Scientist: The target is a bacterial UspA domain-containing protein: MFPCSEGGRTMYKKILFCTCLTEYCEHVFQFSLNMARENGARLWIYHGLGRLNMAQDETEEEIRKAEARVIDAYVDTMKGEGFDNYSINVSDGDVVSEIVKLARNADVDLIIMGTGTTVPMQAGEDVRVGPLGSVTMDTLLWSPCPVLVIPPALVPGLTRR

The starting design is a 63-residue minibinder: QSFQDQLDLPYAQLDENGNYIPPKQRFVDGSKVKENGMTFAEIVQKALEEEDKRIARLVKERQ

Co-folded model of the target and the binder:
């Protein structure tokens, strides 16, 4: 049972976490899950493949594989914490358009995402931080609700790895 | 045109004939709780299907 504020409505009832399935996004996931639990909120998890230039059957297969990756990344953690108030959506198509459409149609109150600026670490290197990703920039412009961006500096130990 | 149309229409994927290609999607729910015979993701999935119909009509109207 989640603790909740009995004196009023929580501000964020429906939270959308947009994931890139990187180590950085694993930390953004934990932030999102913690917030969803603290607010008694539904947690949507979205992963977009972008526009795929391939046949329809191949597109469906790639989406199925990506769905499996999202499930493998997050579902055991949520089940282990007794949290089942989640939904997952995986799609092709323009990522920003799909994020905004999902947020509109799921009545999302808050989008949580990373900066889209980290690159995979090589062994022994710190994670590098580049310019703000275009998906994050455009989502900030078109979002129907507040957007919370979790920068790499807030993720413990990320810059030392 | 609405604010939503300004985003959705320029990014709509089209086939060689100019027809809208809706995105392919998959959904998972963590809970089996239903309202009116549908889970939360199923309700949203139906709403997104209606968005696809709206976008298809807007694309056709541009032609």
């Amino acid at each position: 049972m989640f603790p909740c504020s009995e004196g009023g409505r929580t501000m964020y009832k429906k939270i959308l976490f947009c994931t890139c399935l990187t180590e950085y996004c694993e930390h953004v996931f934990q932030f999102s899950l913690n917030m969803a639990r603290e607010n008694g909120a539904r947690l949507w998890i979205y992963h977009g493949l972008g526009r795929l230039n391939m046949a329809q059957d191949e597109t469906e297969e790639e989406i199925r594989k990506a769905e499996a990756r999202v499930i493998d990344a997050y579902v055991d953690t949520m089940k282990g914490e007794g949290f089942d108030n989640y939904s997952i959506n995986v799609s092709d198509g323009d990522v920003v358009s799909e994020i905004v459409k999902l947020a509109r149609n799921a009545d999302v109150d808050l989008i949580i995402m990373g900066t889209g600026t980290t690159v995979p670490m090589q062994a022994g290197e710190d994670v590098r931080v580049g310019p703000l990703g275009s998906v994050t920039m455009d989502t900030l412009l078109w979002s129907p609700c507040p957007v919370l961006v979790i920068p790499p500096a807030l993720v413990p130990g990320l810059t030392r790895r | 045109q609405s604010f939503q149309d300004q985003l959705d229409l320029p990014y709509a994927q089209l086939d060689e004939n100019g027809n809208y290609i809706p995105p392919k999607q998959r959904f998972v729910d963590g809970s089996k709780v239903k309202e009116n015979g549908m889970t939360f993701a199923e309700i949203v999935q139906k709403a997104l299907e209606e968005e696809d119909k709206r976008i298809a009509r807007l694309v056709k109207e541009r032609q």

Where do they meet?

Colleague: The binder's strand, residues 25 to 29, pairs with the target strand around Ile88 and Val90. Its first helix lies against target Val100, Arg104 and Trp142, and its second against Trp44, Leu102 and Asn105. The structures and binding outcomes here all come from prediction, not measurement.

Scientist: Taking that design as the baseline, what about Leu7→Tyr, Ala12→Gly and Lys24→Gly in the binder?

Colleague: The predicted effect is strongly negative, with no reliable complex. Leu7 rests on target Val100 and Trp142, Lys24 pairs with Glu60, and Ala12 only grazes Arg51. The glycines may loosen their loops, or tyrosine's hydroxyl may suit that nonpolar patch poorly.

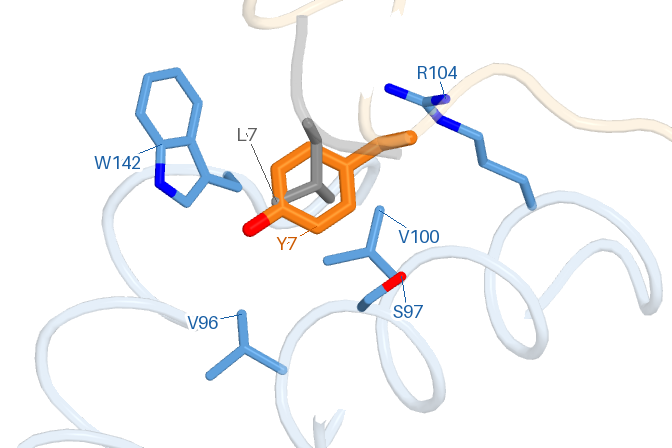
Leu7→Tyr near target Val100 and Trp142, with the old side chain gray, the new one orange and target residues blue. Each close-up shows one of several predicted models, with close polar atoms joined by dashes; some don't hold up in repeat predictions, and the text doesn't count them.

Scientist: And Gln4→Glu with Phe40→Leu?

Colleague: They are predicted to be tolerated, with no real gain, so the baseline stays. Glu4 still lies against target Arg104 without forming a salt bridge, and the smaller Leu40 still reaches Arg42.

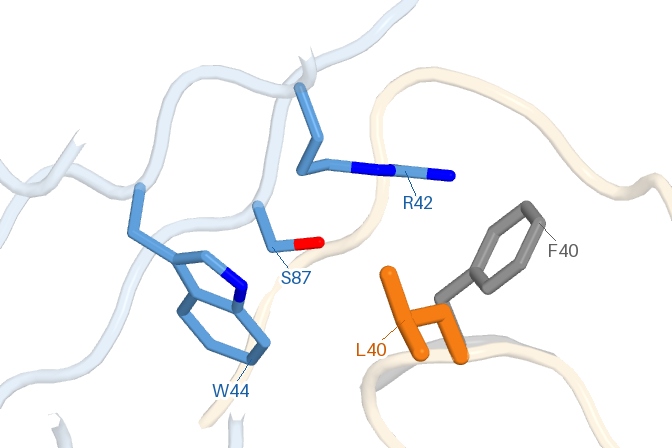
Phe40→Leu beside target Arg42, Trp44 and Ser87.

Scientist: How about Gln25→Arg and Ser31→Asn?

Colleague: This candidate is more likely to bind, by the model, and becomes the baseline. On the strand, Arg25 turns a hydrogen bond with target Glu98 into a salt bridge, despite Lys101's positive charge nearby. In the following loop, Asn31 hydrogen-bonds to both the side chain and backbone of target Asp84. Either could contribute.

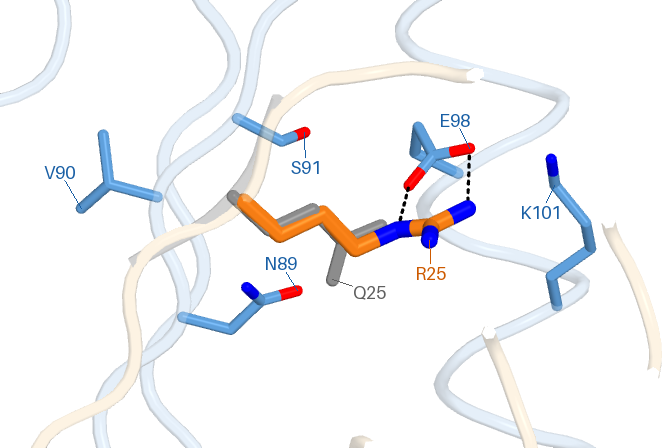
Gln25→Arg near target Ser91, Glu98 and Lys101.

Scientist: What do Tyr20→Leu and Glu51→Arg do?

Colleague: They are expected to hurt badly, and no dependable pose emerges. Tyr20 hardly meets the target, but Glu51, on the second helix, pairs with target Arg104 and hydrogen-bonds to Asn105. Reversing that charge probably replaces attraction with repulsion.

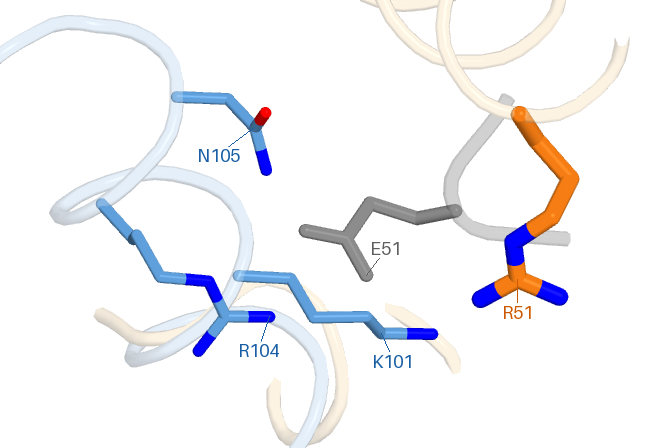
Glu51→Arg, overlaid on the earlier pose, near target Arg104 and Asn105.

Scientist: Suppose Gln4→Glu comes with Gln6→Leu.

Colleague: The predicted effect is neutral, and neither is kept. Glu4 stays against target Arg104 but loses glutamine's hydrogen bond, while Leu6 takes over the contact with Trp142.

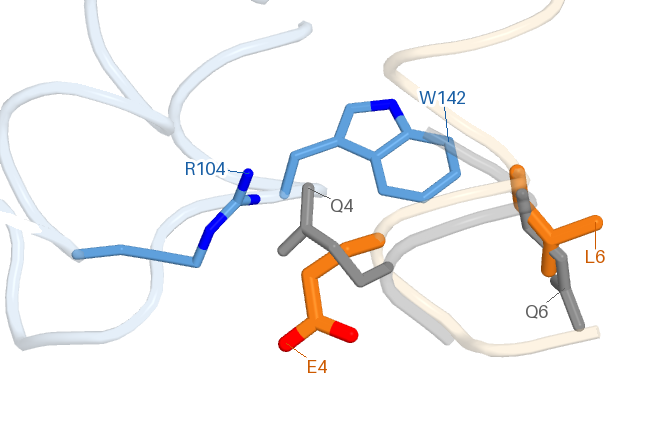
Gln4→Glu and Gln6→Leu beside target Arg104 and Trp142.

Scientist: And Tyr11→Pro, Lys24→Ile and Phe27→Trp?

Colleague: This candidate is about as likely to bind, by the model, so the baseline stands. Ile24 keeps the backbone hydrogen bonds to target Asp92 and lies against Thr59, Glu60 and Ile63, while the larger Trp27 adds Leu102. Pro11 loses a hydrogen bond to target Arg51, and the first helix sheds several contacts. Gains and losses may cancel.

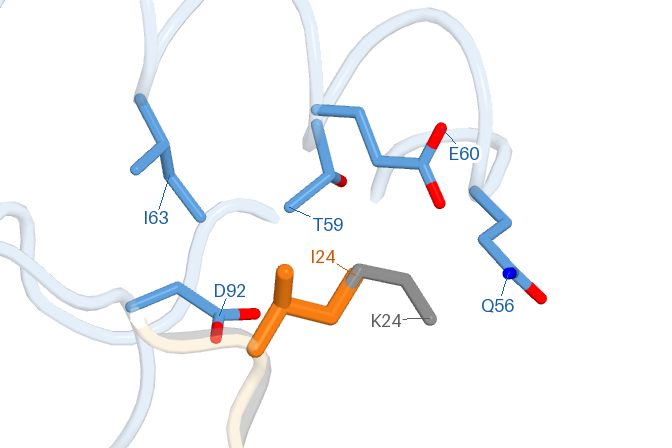
Lys24→Ile near target Thr59, Glu60, Ile63 and Asp92.

Scientist: What about Leu7→Phe, Leu48→Asp and Glu51→Asp?

Colleague: Together they are predicted to be advantageous, and all carry into the new baseline. Phe7 covers target Ser97 as well as Val100 and Trp142, a plausible home for a nonpolar ring. Asp48 exchanges packing against Lys101 and Asn105 for a hydrogen bond to Asn105, and Asp51 preserves the salt bridge with Arg104. Acids should suit this basic stretch of target helix, though the credit can't be divided.

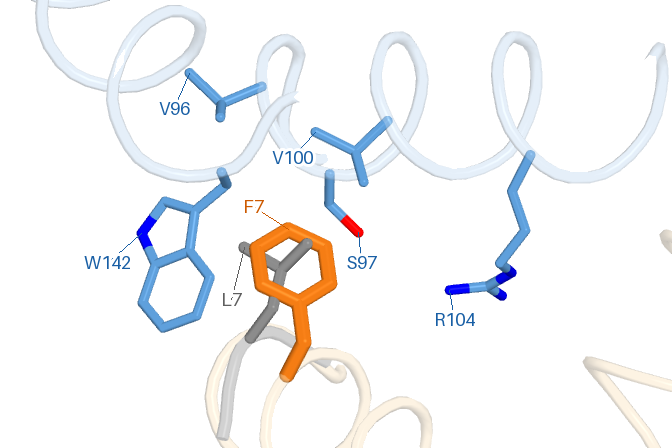
Leu7→Phe beside target Ser97, Val100 and Trp142.

Scientist: How do Val28→Gln, Phe40→Pro and Asp48→Leu fare?

Colleague: The predicted effect is sharply negative, with no trustworthy pose. In the baseline, Val28 pairs with target Ile88, Phe40 leans on Arg42 and Trp44, and Asp48 bonds to Asn105. Proline may disturb the second helix, but it isn't tested alone.

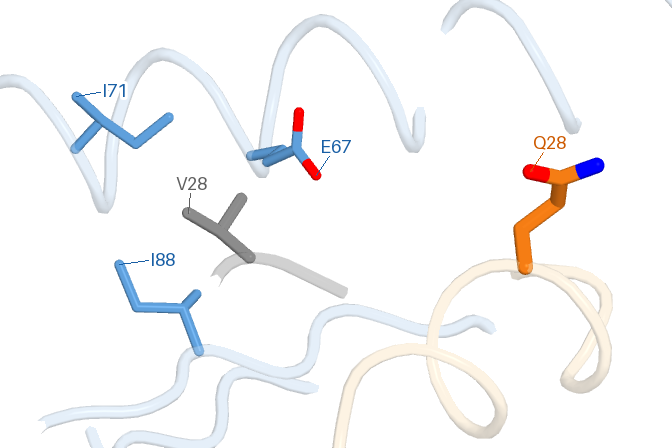
Val28→Gln, overlaid on the earlier pose, near target Glu67, Ile71 and Ile88.

Scientist: And Asp29→Pro with Ala47→Asn?

Colleague: These are expected to hurt. Asp29 forms a salt bridge with target Arg42 and a hydrogen bond with Ser87. Proline loses both and generally fits strands poorly. Asn47 gains a hydrogen bond to the backbone of target Asn105, apparently too little to compensate.

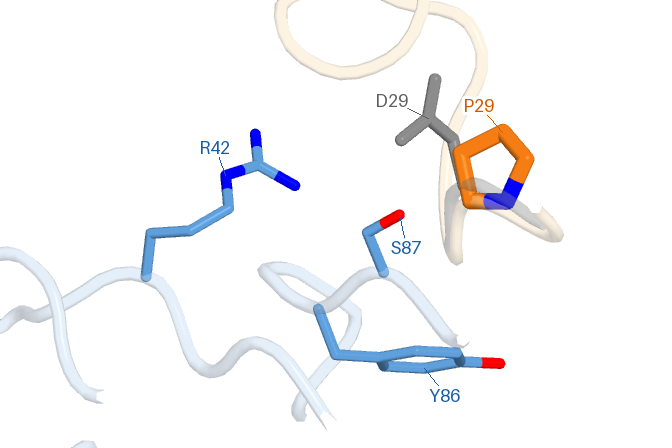
Asp29→Pro near target Arg42, Tyr86 and Ser87.

Scientist: What happens with Arg25→Gln, Ala41→Leu and Arg54→Glu?

Colleague: The candidate is less likely to bind, by the model. Gln25 reduces the salt bridge with target Glu98 to a hydrogen bond, a plausible cost. Leu41, like alanine, only brushes Trp44. Glu54 removes a positive charge near target Arg104 but finds no lasting partner.

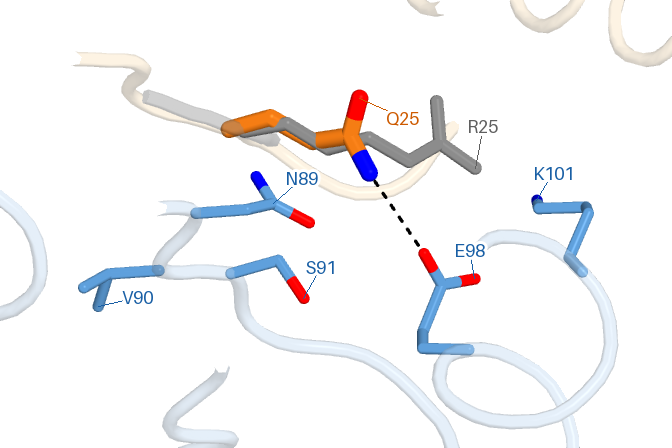
Arg25→Gln near target Ser91, Glu98 and Lys101.

Scientist: Consider Gln13→Glu, Pro23→Arg and Glu35→Asp, all in binder loops.

Colleague: They are predicted to be very damaging. Glu13 loses contact with target Arg51, and the shorter Asp35 no longer pairs with Lys14. Arg23 gains a salt bridge with Asp92 but gives up proline's fit against Gly93 and Glu98. Losing proline's rigidity may matter too.

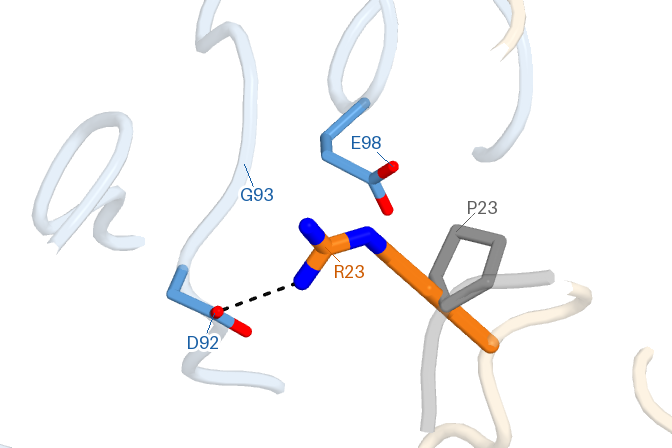
Pro23→Arg, with the old binder overlaid on the new pose, near target Asp92, Gly93 and Glu98.

Scientist: And Arg25→Tyr with Val28→Leu?

Colleague: They are expected to hurt greatly, leaving no credible complex. Tyrosine cannot reproduce the salt bridge with target Glu98. Leucine may also sit differently from valine beside Glu67, but the cause is unresolved.

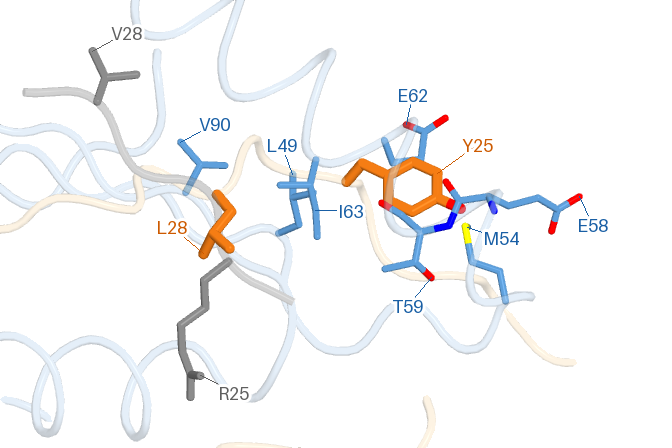
Arg25→Tyr and Val28→Leu, overlaid on the earlier pose, with target residues including Thr59, Ile63 and Val90.

Scientist: What about Gly30→Lys, Val44→Ser and Asp48→Leu?

Colleague: Binding is far less likely, by the model, and the pose is uncertain. Gly30 bonds to the backbone of target Tyr86, perhaps in a shape that favors glycine. Binder Val44 nestles among target Trp44, Leu102, Asn105 and Ala106, where serine offers little nonpolar surface. Leu48 cannot make aspartate's hydrogen bond to Asn105.

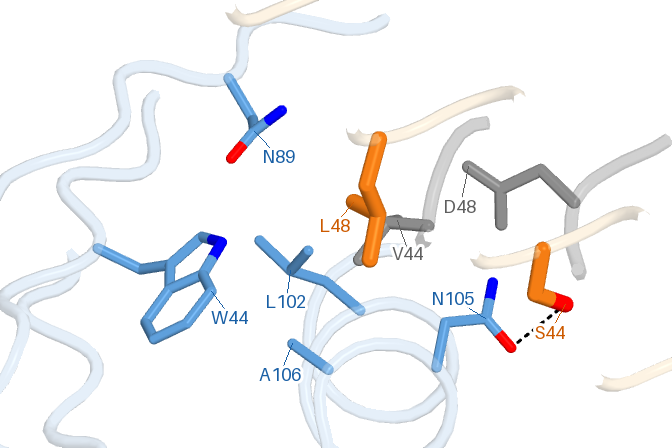
Val44→Ser and Asp48→Leu near target Trp44, Leu102, Asn105 and Ala106.

Scientist: How about Asp8→Glu, Arg25→Glu and Arg26→Lys?

Colleague: The predicted effect is heavily negative, without a convincing pose. Asp8 pairs with target Arg104 and Arg26 with Glu67, and both replacements keep their charge. Glu25 instead would face target Glu98 with a like charge, making it the likeliest cause.

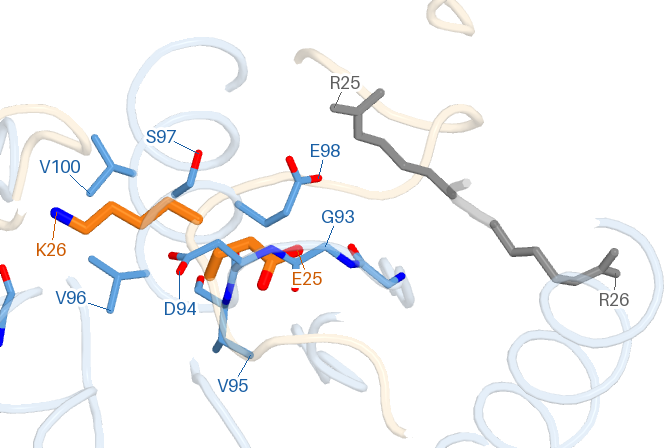
Arg26→Lys and Arg25→Glu, overlaid on the earlier pose, with target residues including Asp92, Asp94 and Glu98.

Scientist: And Lys24→Asn with Val28→Met?

Colleague: They are predicted to be tolerated, without displacing the baseline. Asn24 trades the salt bridge with target Glu60 for hydrogen bonds to Gln56 and Asp92, while Met28 reaches nonpolar Ile71 and Ile88. Both keep their backbone pairing. The contacts don't explain why methionine passes here when the Leu28 candidate fares so poorly.

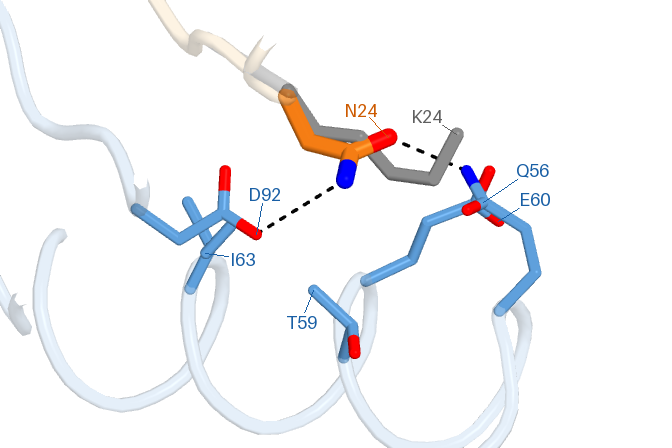
Lys24→Asn near target Gln56, Glu60 and Asp92.

Scientist: What do Arg26→Lys, Val44→Thr and Ala47→Asp do?

Colleague: They are expected to hurt. Lys26 keeps its backbone bond to target Val90 but loses the Glu67 salt bridge and the hydrogen bond to Asn89. The more polar Thr44 loses most of valine's packing, while Asp47 still rests on Asn105. The losses at 26 and 44 could each be responsible.

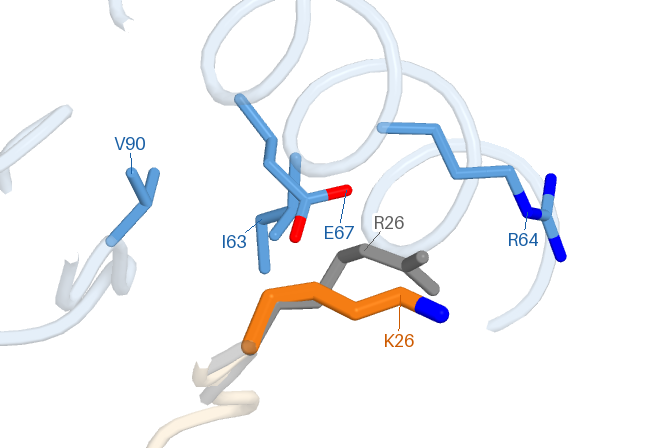
Arg26→Lys near target Ile63, Arg64, Glu67 and Val90.

Scientist: Which design comes out best overall?

Colleague: The one carrying Leu7→Phe, Gln25→Arg, Ser31→Asn, Leu48→Asp and Glu51→Asp. It is far more likely to bind than the start, by the model, and its predicted interface is confident.

Its sequence is: QSFQDQFDLPYAQLDENGNYIPPKRRFVDGNKVKENGMTFAEIVQKADEEDDKRIARLVKERQ

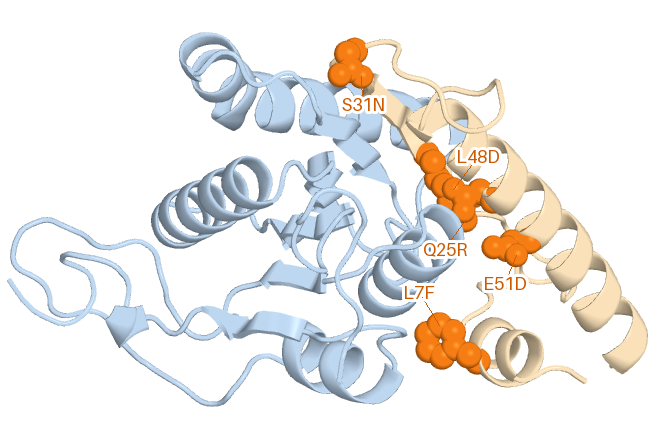
The final complex, with the target pale blue, the binder pale orange and side chains that differ from the start as orange spheres.

Scientist: So what does this target want from a binder?

Colleague: The predictions favor a strand and flanking loops that pair with the backbone of target Asp92, Val90, Ile88 and Tyr86. Along it, they favor binder Arg25 and Arg26 facing Glu98 and Glu67, Asp29 facing Arg42, and Asn31 bonding to Asp84. On the helices, they favor nonpolar Phe7 against target Val100 and Trp142, Val44 against Trp44 and Leu102, and aspartates at 8, 48 and 51 facing Arg104 and Asn105. Binder positions 4, 6 and 24 accept some variety.

Since the mutations come in groups, the cautions are inferences. The predictions disfavor reversing the charge at binder positions 25 or 51, making 44 polar, putting proline at 29 or 40, and replacing Pro23 or Gly30.